Q: What is the starting design, and how does it sit on its target?

A: It is a nanobody, paired with a fibronectin type-III domain-containing protein from Geodia barretti.

Target sequence: MFVSGIVTNIRLSSCNVLLWDTPRDGGKCISEYKVRLYNGRTYGSSDQRSIVSVRGRNMTINWIPSTGTVSINVRAKNGVGLAKAWSSTFHLLSEALSCDITEGLAANSTL

Starting nanobody: DVQLVESGGGLVQPGGSLRLSCAASESISSDSQDAWYRQGPGEQRELVAVITSNGKPAYADSVKGRFTISRDNAKNMVYLLMSNLRPEDTAVYYCNRNGQDPWGQGTQVTVSS

In silico complex, binder last:
């Protein structure tokens, strides 16, 4: 039994949904994915609170840290533990999102 | 798996224009986007422009109003039309799908008098 593989092929759908391919599961079912979103090129330790857990291979983006370039990594978790590394960084420009997105700390918006 | 090959770079004077081309080995899926990135000397690679499979473009603030990204789905080509070029636009330009490895060799754009 091994940890799952590294997540690949992160992409944005037409309605602010983040998608990725399912990695190899390492002999145990993938229980969740960790998703981190941040501005800039390097994830800092102060951004640990921005990590979100999801069960499927997608996530709706309801908030972003700020306008501009948003950086995203995804990491799978199975019963053994977290994959050995985060995915390669996916970059998006906040203006490419097609649905309403609240800038800064999370605030609810109607789609 | 998808191969993206850049071309069209060169030496141009400030205020000039260039059109970069990117040949993709596969058609774009409905949940993907192609993008142009650039990397100046001693700098990290930065996102310049994106275009979704539906043709919606977006641009970094530094190039807004000067650069236009487009795609010809029939030919699997992505283009970056660069106008009113400045010395700060000097970089190696890369195209990529969804920001995924591997990356091409890029195409050099040099803006110099």
């Amino acid at each position: 039994m091994f940890v799952s593989g590294i997540v690949t092929n992160i992409r944005l759908s037409s309605c602010n949904v983040l998608l990725w391919d399912t990695p190899r599961d390492g002999g145990k079912c993938i229980s969740e994915y960790k998703v981190r979103l941040y501005n800039g090129r390097t994830y800092g330790s102060s951004d640990q609170r921005s990590i979100v857990s999801v069960r499927g291979r997608n996530m709706t983006i309801n908030w972003i840290p700020s306008t501009g370039t948003v950086s995203i990594n995804v990491r799978a978790k199975n019963g053994v533990g977290l994959a050995k590394a985060w995915s390669s960084t996916f970059h998006l420009l906040s203006e490419a999102l097609s649905c309403d997105i609240t800038e800064g700390l999370a605030a609810n918006s109607t789609l | 798996d998808v191969q993206l090959v850049e071309s069209g770079g060169g030496l141009v004077q400030p205020g000039g224009s260039l059109r970069l081309s990117c040949a993709a080995s596969e058609s774009i899926s409905s949940d993907s986007q192609d993008a142009w990135y650039r990397q100046g000397p001693g700098e990290q690679r930065e996102l310049v422009a994106v275009i979704t499979s539906n043709g919606k473009p977006a641009y970094a603030d530094s190039v807004k109003g000067r650069f236009t990204i487009s795609r010809d789905n029939a030919k699997n080509m992505v283009y970056l039309l660069m106008s009113n070029l400045r010395p700060e636009d000097t970089a190696v330009y890369y195209c990529n799908r969804n920001g995924q490895d591997p990356w091409g060799q890029g195409t050099q754009v040099t803006v110099s008098s």

All structures and binding effects here are computed, not measured. Numbering is sequential along each chain, rather than by an antibody scheme. The starting nanobody has no reliably predicted placement on the target. Each candidate makes swaps in the baseline, the best design so far.

Q: Would S32→W with Q33→S, in the binder's CDR1 loop, improve predicted binding?

A: No, it is a setback. The loop gains a bulky aromatic and a shorter polar side chain, but the placement stays uncertain, so no contact explains the drop.

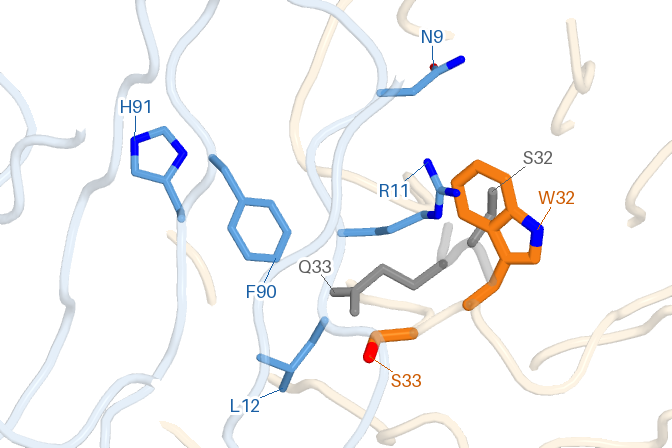
S32→W and Q33→S with target N9, R11, L12, F90 and H91; in close-ups, old side chains are gray, new ones orange and target residues blue. Here and below, any dashes link polar atoms that lie close in one sampled model; the discussion ignores those that don't recur across predictions.

Q: True or false: A58→I with Y59→T, in CDR2, costs some predicted binding.

A: True, binding is lost. Branched side chains replace a methyl group and an aromatic ring, with no dependable pose to show why that hurts.

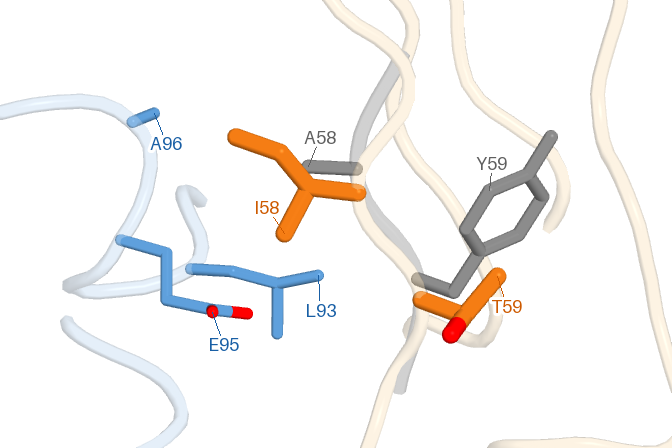
A58→I and Y59→T with target L93, E95 and A96.

Q: Does A58→W alone retain, exceed or fall short of the baseline's modelled binding?

A: It falls short. The large ring offers more hydrophobic surface, yet the binder still does not settle.

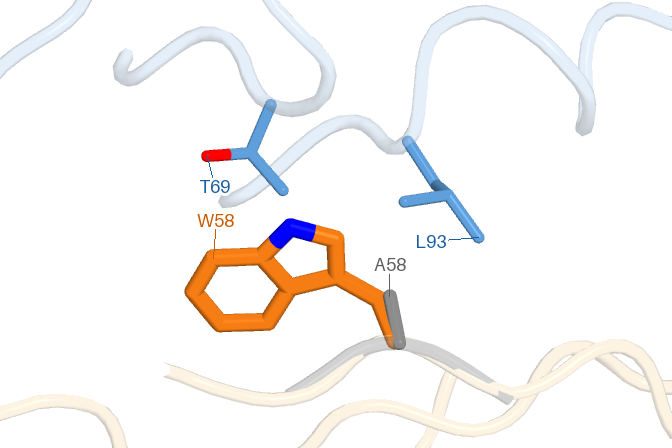
A58→W with target T69 and L93, the old binder laid onto the new pose.

Q: Would Y59→W in CDR2, plus N98→D in CDR3, be an improvement?

A: No, a predicted setback. Neither design docks convincingly, so the larger ring and the new negative charge cannot be judged separately.

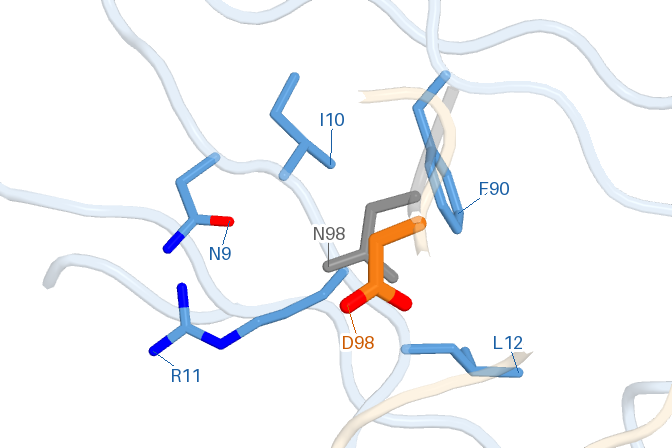
N98→D with target N9, I10, R11, L12 and F90.

Q: True or false: A58→P, with N98→D and D101→N in CDR3, weakens expected binding.

A: True. Proline constrains the backbone and a negative charge moves along CDR3, but the pose remains unresolved and the cause unclear.

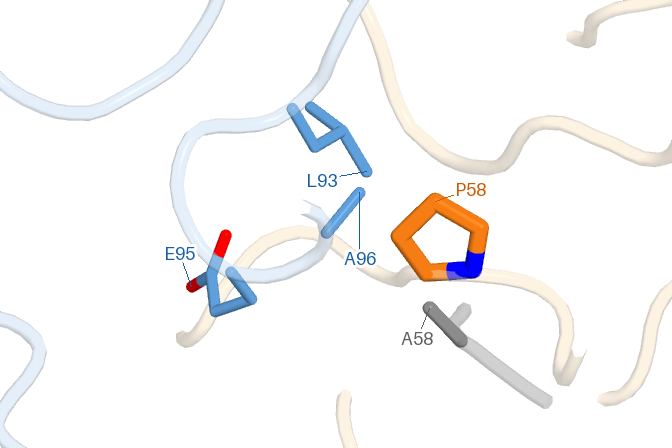
A58→P with target L93, E95 and A96.

Q: How does predicted binding compare with S53→G and N54→R in CDR2, plus G99→S in CDR3?

A: It exceeds the baseline's, and all three swaps carry forward. A credible pose emerges. Binder S99 rests against target F90 and hydrogen-bonds to the backbone of target H91, both in a strand. Binder R54 only grazes target C15, and binder G53 makes no consistent contact. Serine plausibly anchors CDR3, as a small polar residue can fit close to a strand, though the swaps are not tested separately.

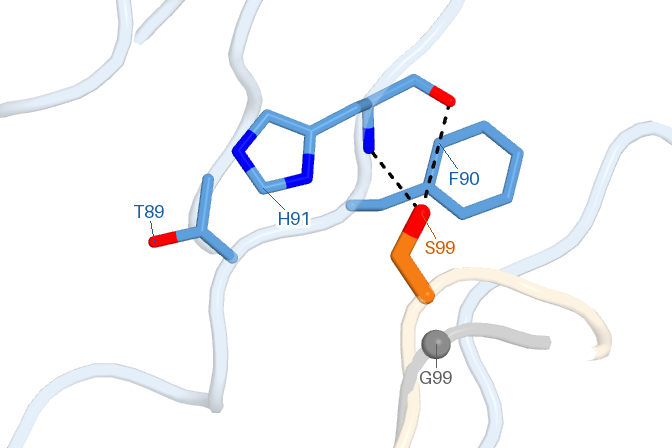
G99→S with target T89, F90 and H91.

Q: Would V50→I in CDR2, together with S99→D, improve on this baseline?

A: No, the prediction is a setback. The longer I50 keeps valine's contact with target L93 and also reaches target A96, while binder D99 keeps serine's contacts. Elsewhere, binder Y37, Q44 and the Y59 backbone gain hydrogen bonds to target H91, R41 and E95, respectively. However, binder N98 leaves target F90, and binder Q100 loses its hydrogen bond to target N9. Those CDR3 losses may outweigh the gains.

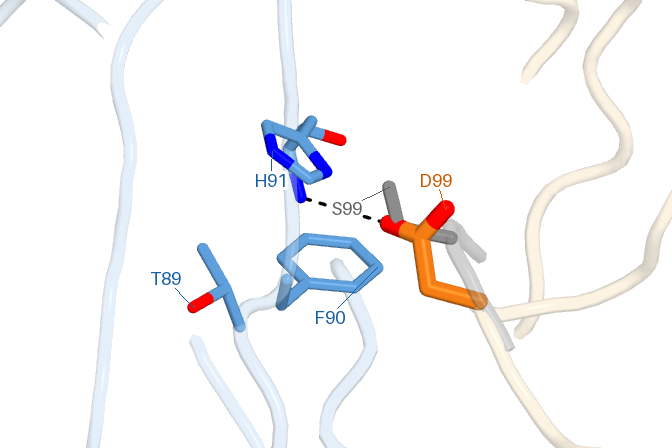
S99→D with target T89, F90 and H91.

Q: True or false: R54→I costs the binder some modelled binding.

A: False; it gains, and I54 joins the baseline. Like arginine, isoleucine just brushes C15 in a target loop. Binder Q44 gains a hydrogen bond to target R41, while binder Q33 stops leaning on target F90. A compact, uncharged side chain may suit the cysteine's surroundings better, but the contacts do not clearly explain the gain.

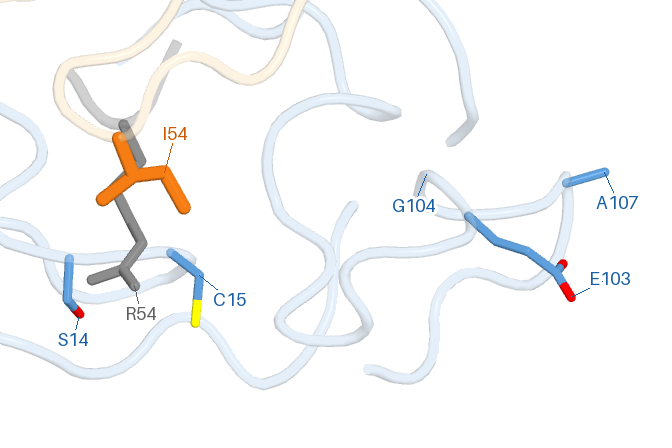
R54→I with target S14, C15, E103, G104 and A107.

Q: Does A58→H with S99→N retain, exceed or fall short of the baseline's predicted binding?

A: It falls far short. In the baseline, binder A58 nestles against target L93 and the helical E95 and A96, while binder S99 holds the strand. With both enlarged, the pose becomes unreliable, perhaps through crowding at either site.

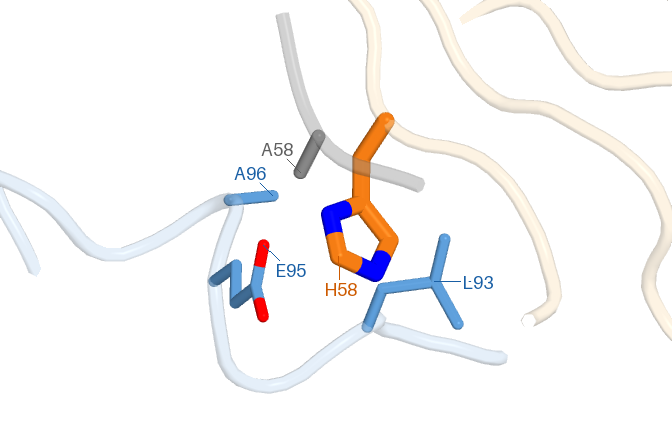
A58→H with target L93, E95 and A96.

Q: Would K56→N, in CDR2, strengthen expected binding?

A: No, it is a setback. Lysine lies against target A96 and hydrogen-bonds to the backbone of target D100, whereas the shorter asparagine only skims target S98. Binder D31 also loses its packing against target R11, and binder Q44 its bond to target R41. Lysine's reach probably matters here.

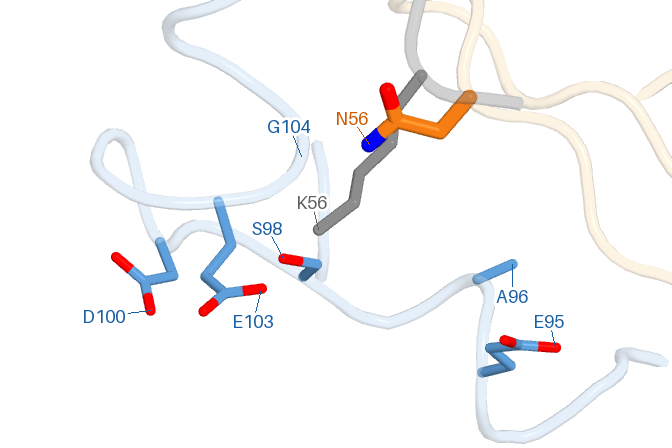
K56→N with target E95, A96, S98, D100, E103 and G104.

Q: True or false: A58→M with Y59→K sacrifices predicted binding.

A: True, and heavily. The binder no longer has a clear placement. Its Y59 has only slight contact with target L93 in the baseline, so methionine crowding alanine's spot is a reasonable suspect, though the lysine could contribute.

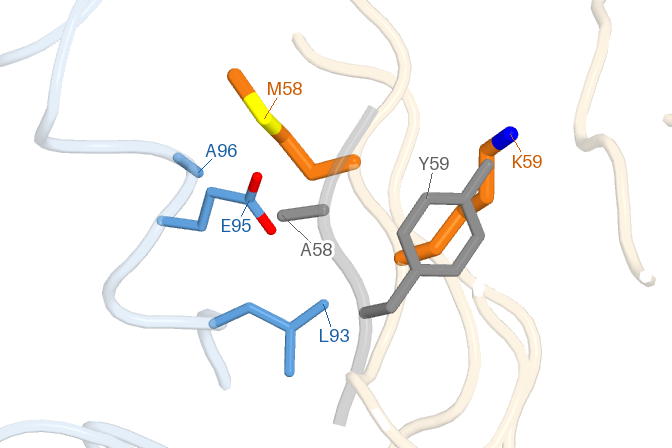
A58→M and Y59→K with target L93, E95 and A96.

Q: Where does A58→T with S99→T leave computed binding?

A: Far short of the baseline. Threonine is only modestly larger than either residue, and keeps serine's hydroxyl, yet the pose dissolves. Branching near the backbone may fit poorly against the target's helix, its strand, or both.

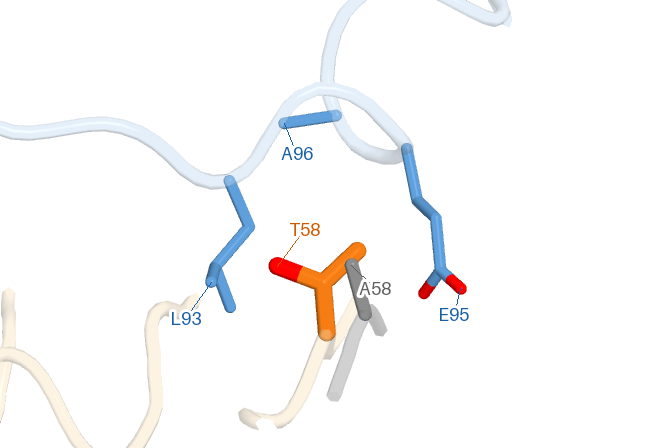
A58→T with target L93, E95 and A96.

Q: Would Q100→H, in CDR3, be an improvement?

A: No, a large predicted setback. Glutamine hydrogen-bonds to N9 in a target loop, while histidine finds no lasting partner. This lone swap suggests that the flexible amide reaches a position the ring cannot.

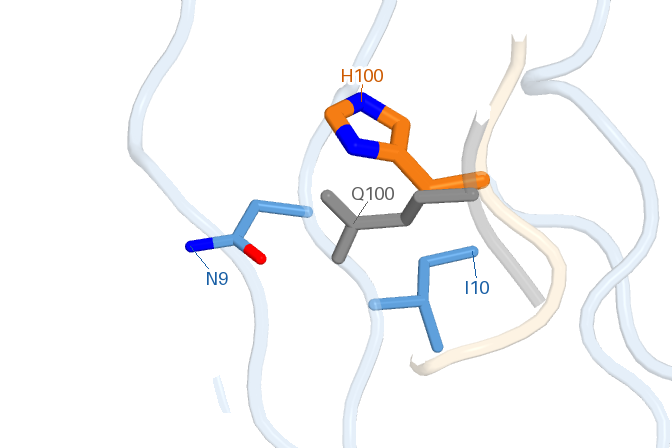
Q100→H with target N9 and I10.

Q: True or false: Y59→G, N98→D and S99→N together reduce modelled binding.

A: True, by a wide margin. In the baseline, binder N98 and S99 both lie against target F90, and binder Y59 grazes target L93. This candidate has no trustworthy pose. Added charge and bulk beside F90 may be unwelcome, but glycine could also loosen CDR2.

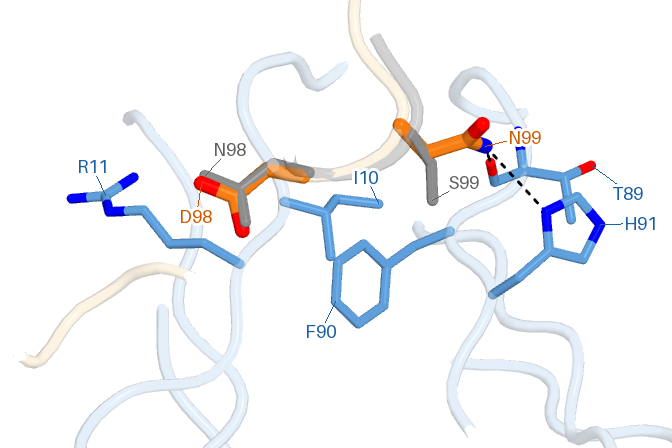
S99→N and N98→D with target I10, R11, T89, F90 and H91.

Q: Does S30→Y in CDR1, with K56→N and S99→L, retain, exceed or fall short of the baseline's expected binding?

A: It falls far short, and the placement becomes uncertain. Tyrosine adds bulk where binder S30 lightly meets target L12 and S13, and leucine replaces the small serine beside target F90. K56→N already hurts alone, so the steeper drop suggests a further cost from one or both of these.

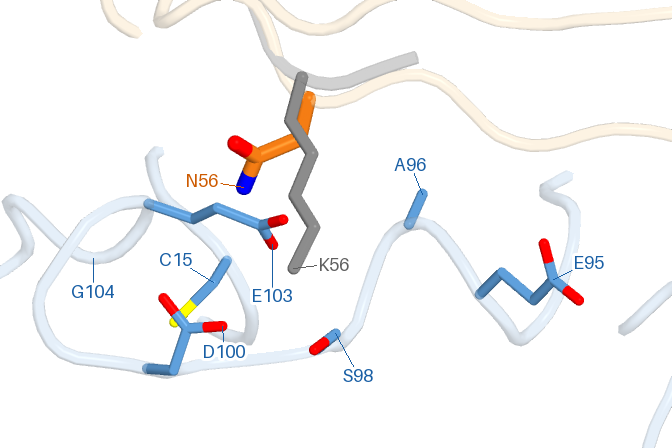
K56→N with target C15, E95, A96, S98, D100, E103 and G104.

Q: Would S32→D with Q33→V, in CDR1, improve predicted binding?

A: Yes, and both swaps are kept. Binder V33 gives up glutamine's hydrogen bond to the target H91 backbone, but tucks against target L12, F90 and L92, a hydrophobic patch that suits valine. Binder D32 brushes target L12, where serine has no consistent contact. Next door, binder D31 gains a backbone-to-backbone hydrogen bond with target L12 and a hydrogen bond to target S13. Better packing and a better-seated loop probably combine, though neither swap is isolated.

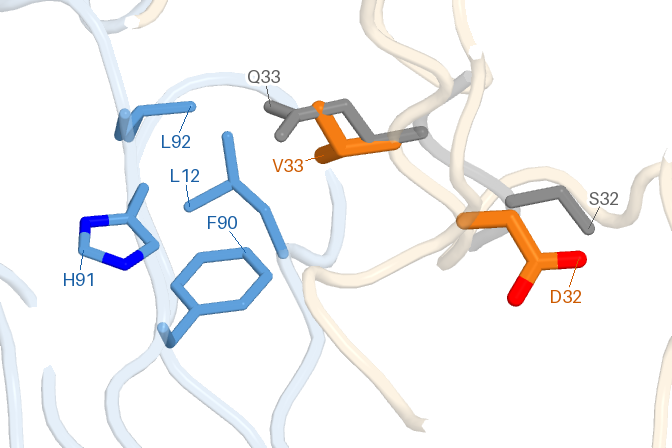
Q33→V and S32→D with target L12, F90, H91 and L92.

Q: Which design comes out best overall?

A: This last one, which carries S32→D, Q33→V, S53→G, N54→I and G99→S relative to the start. Its predicted binding is far better, and its interface is confidently modelled.

Final nanobody: DVQLVESGGGLVQPGGSLRLSCAASESISSDDVDAWYRQGPGEQRELVAVITGIGKPAYADSVKGRFTISRDNAKNMVYLLMSNLRPEDTAVYYCNRNSQDPWGQGTQVTVSS

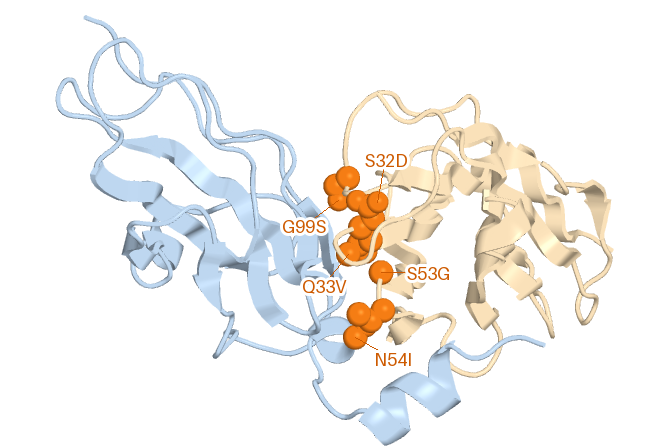
The whole final complex, with the target pale blue, the binder pale orange and side chains that differ from the start as orange spheres.

Q: What does this target want from a binder?

A: The predictions favor hydrophobic cover for the target's strands: binder V33 against target L12, F90 and L92, with framework L47 and CDR2 V50 against target L93, and framework Y37 against target H91. Binder I54, which ends up against target S14 and C15, is preferred to arginine.

Around this core, they favor well-placed polar groups. The binder's acidic D31 forms a salt bridge with target R11 and bonds to target L12 and S13. In CDR3, N98 lies against target R11 and F90, the small S99 bonds to the target H91 backbone, and the amide of Q100 reaches target N9. From the framework, Q44 bonds to target R41 and the basic K64 pairs with target E95. By the target's helical residues, the binder does best with a small A58 and a long K56, which finishes against target A96 and G104.

The clearest swaps to avoid are Q100→H and K56→N, each harmful alone in the predictions. Every candidate that replaces binder A58 or S99 also fares worse, though nearly all carry other swaps, so keeping both small is the cautious choice.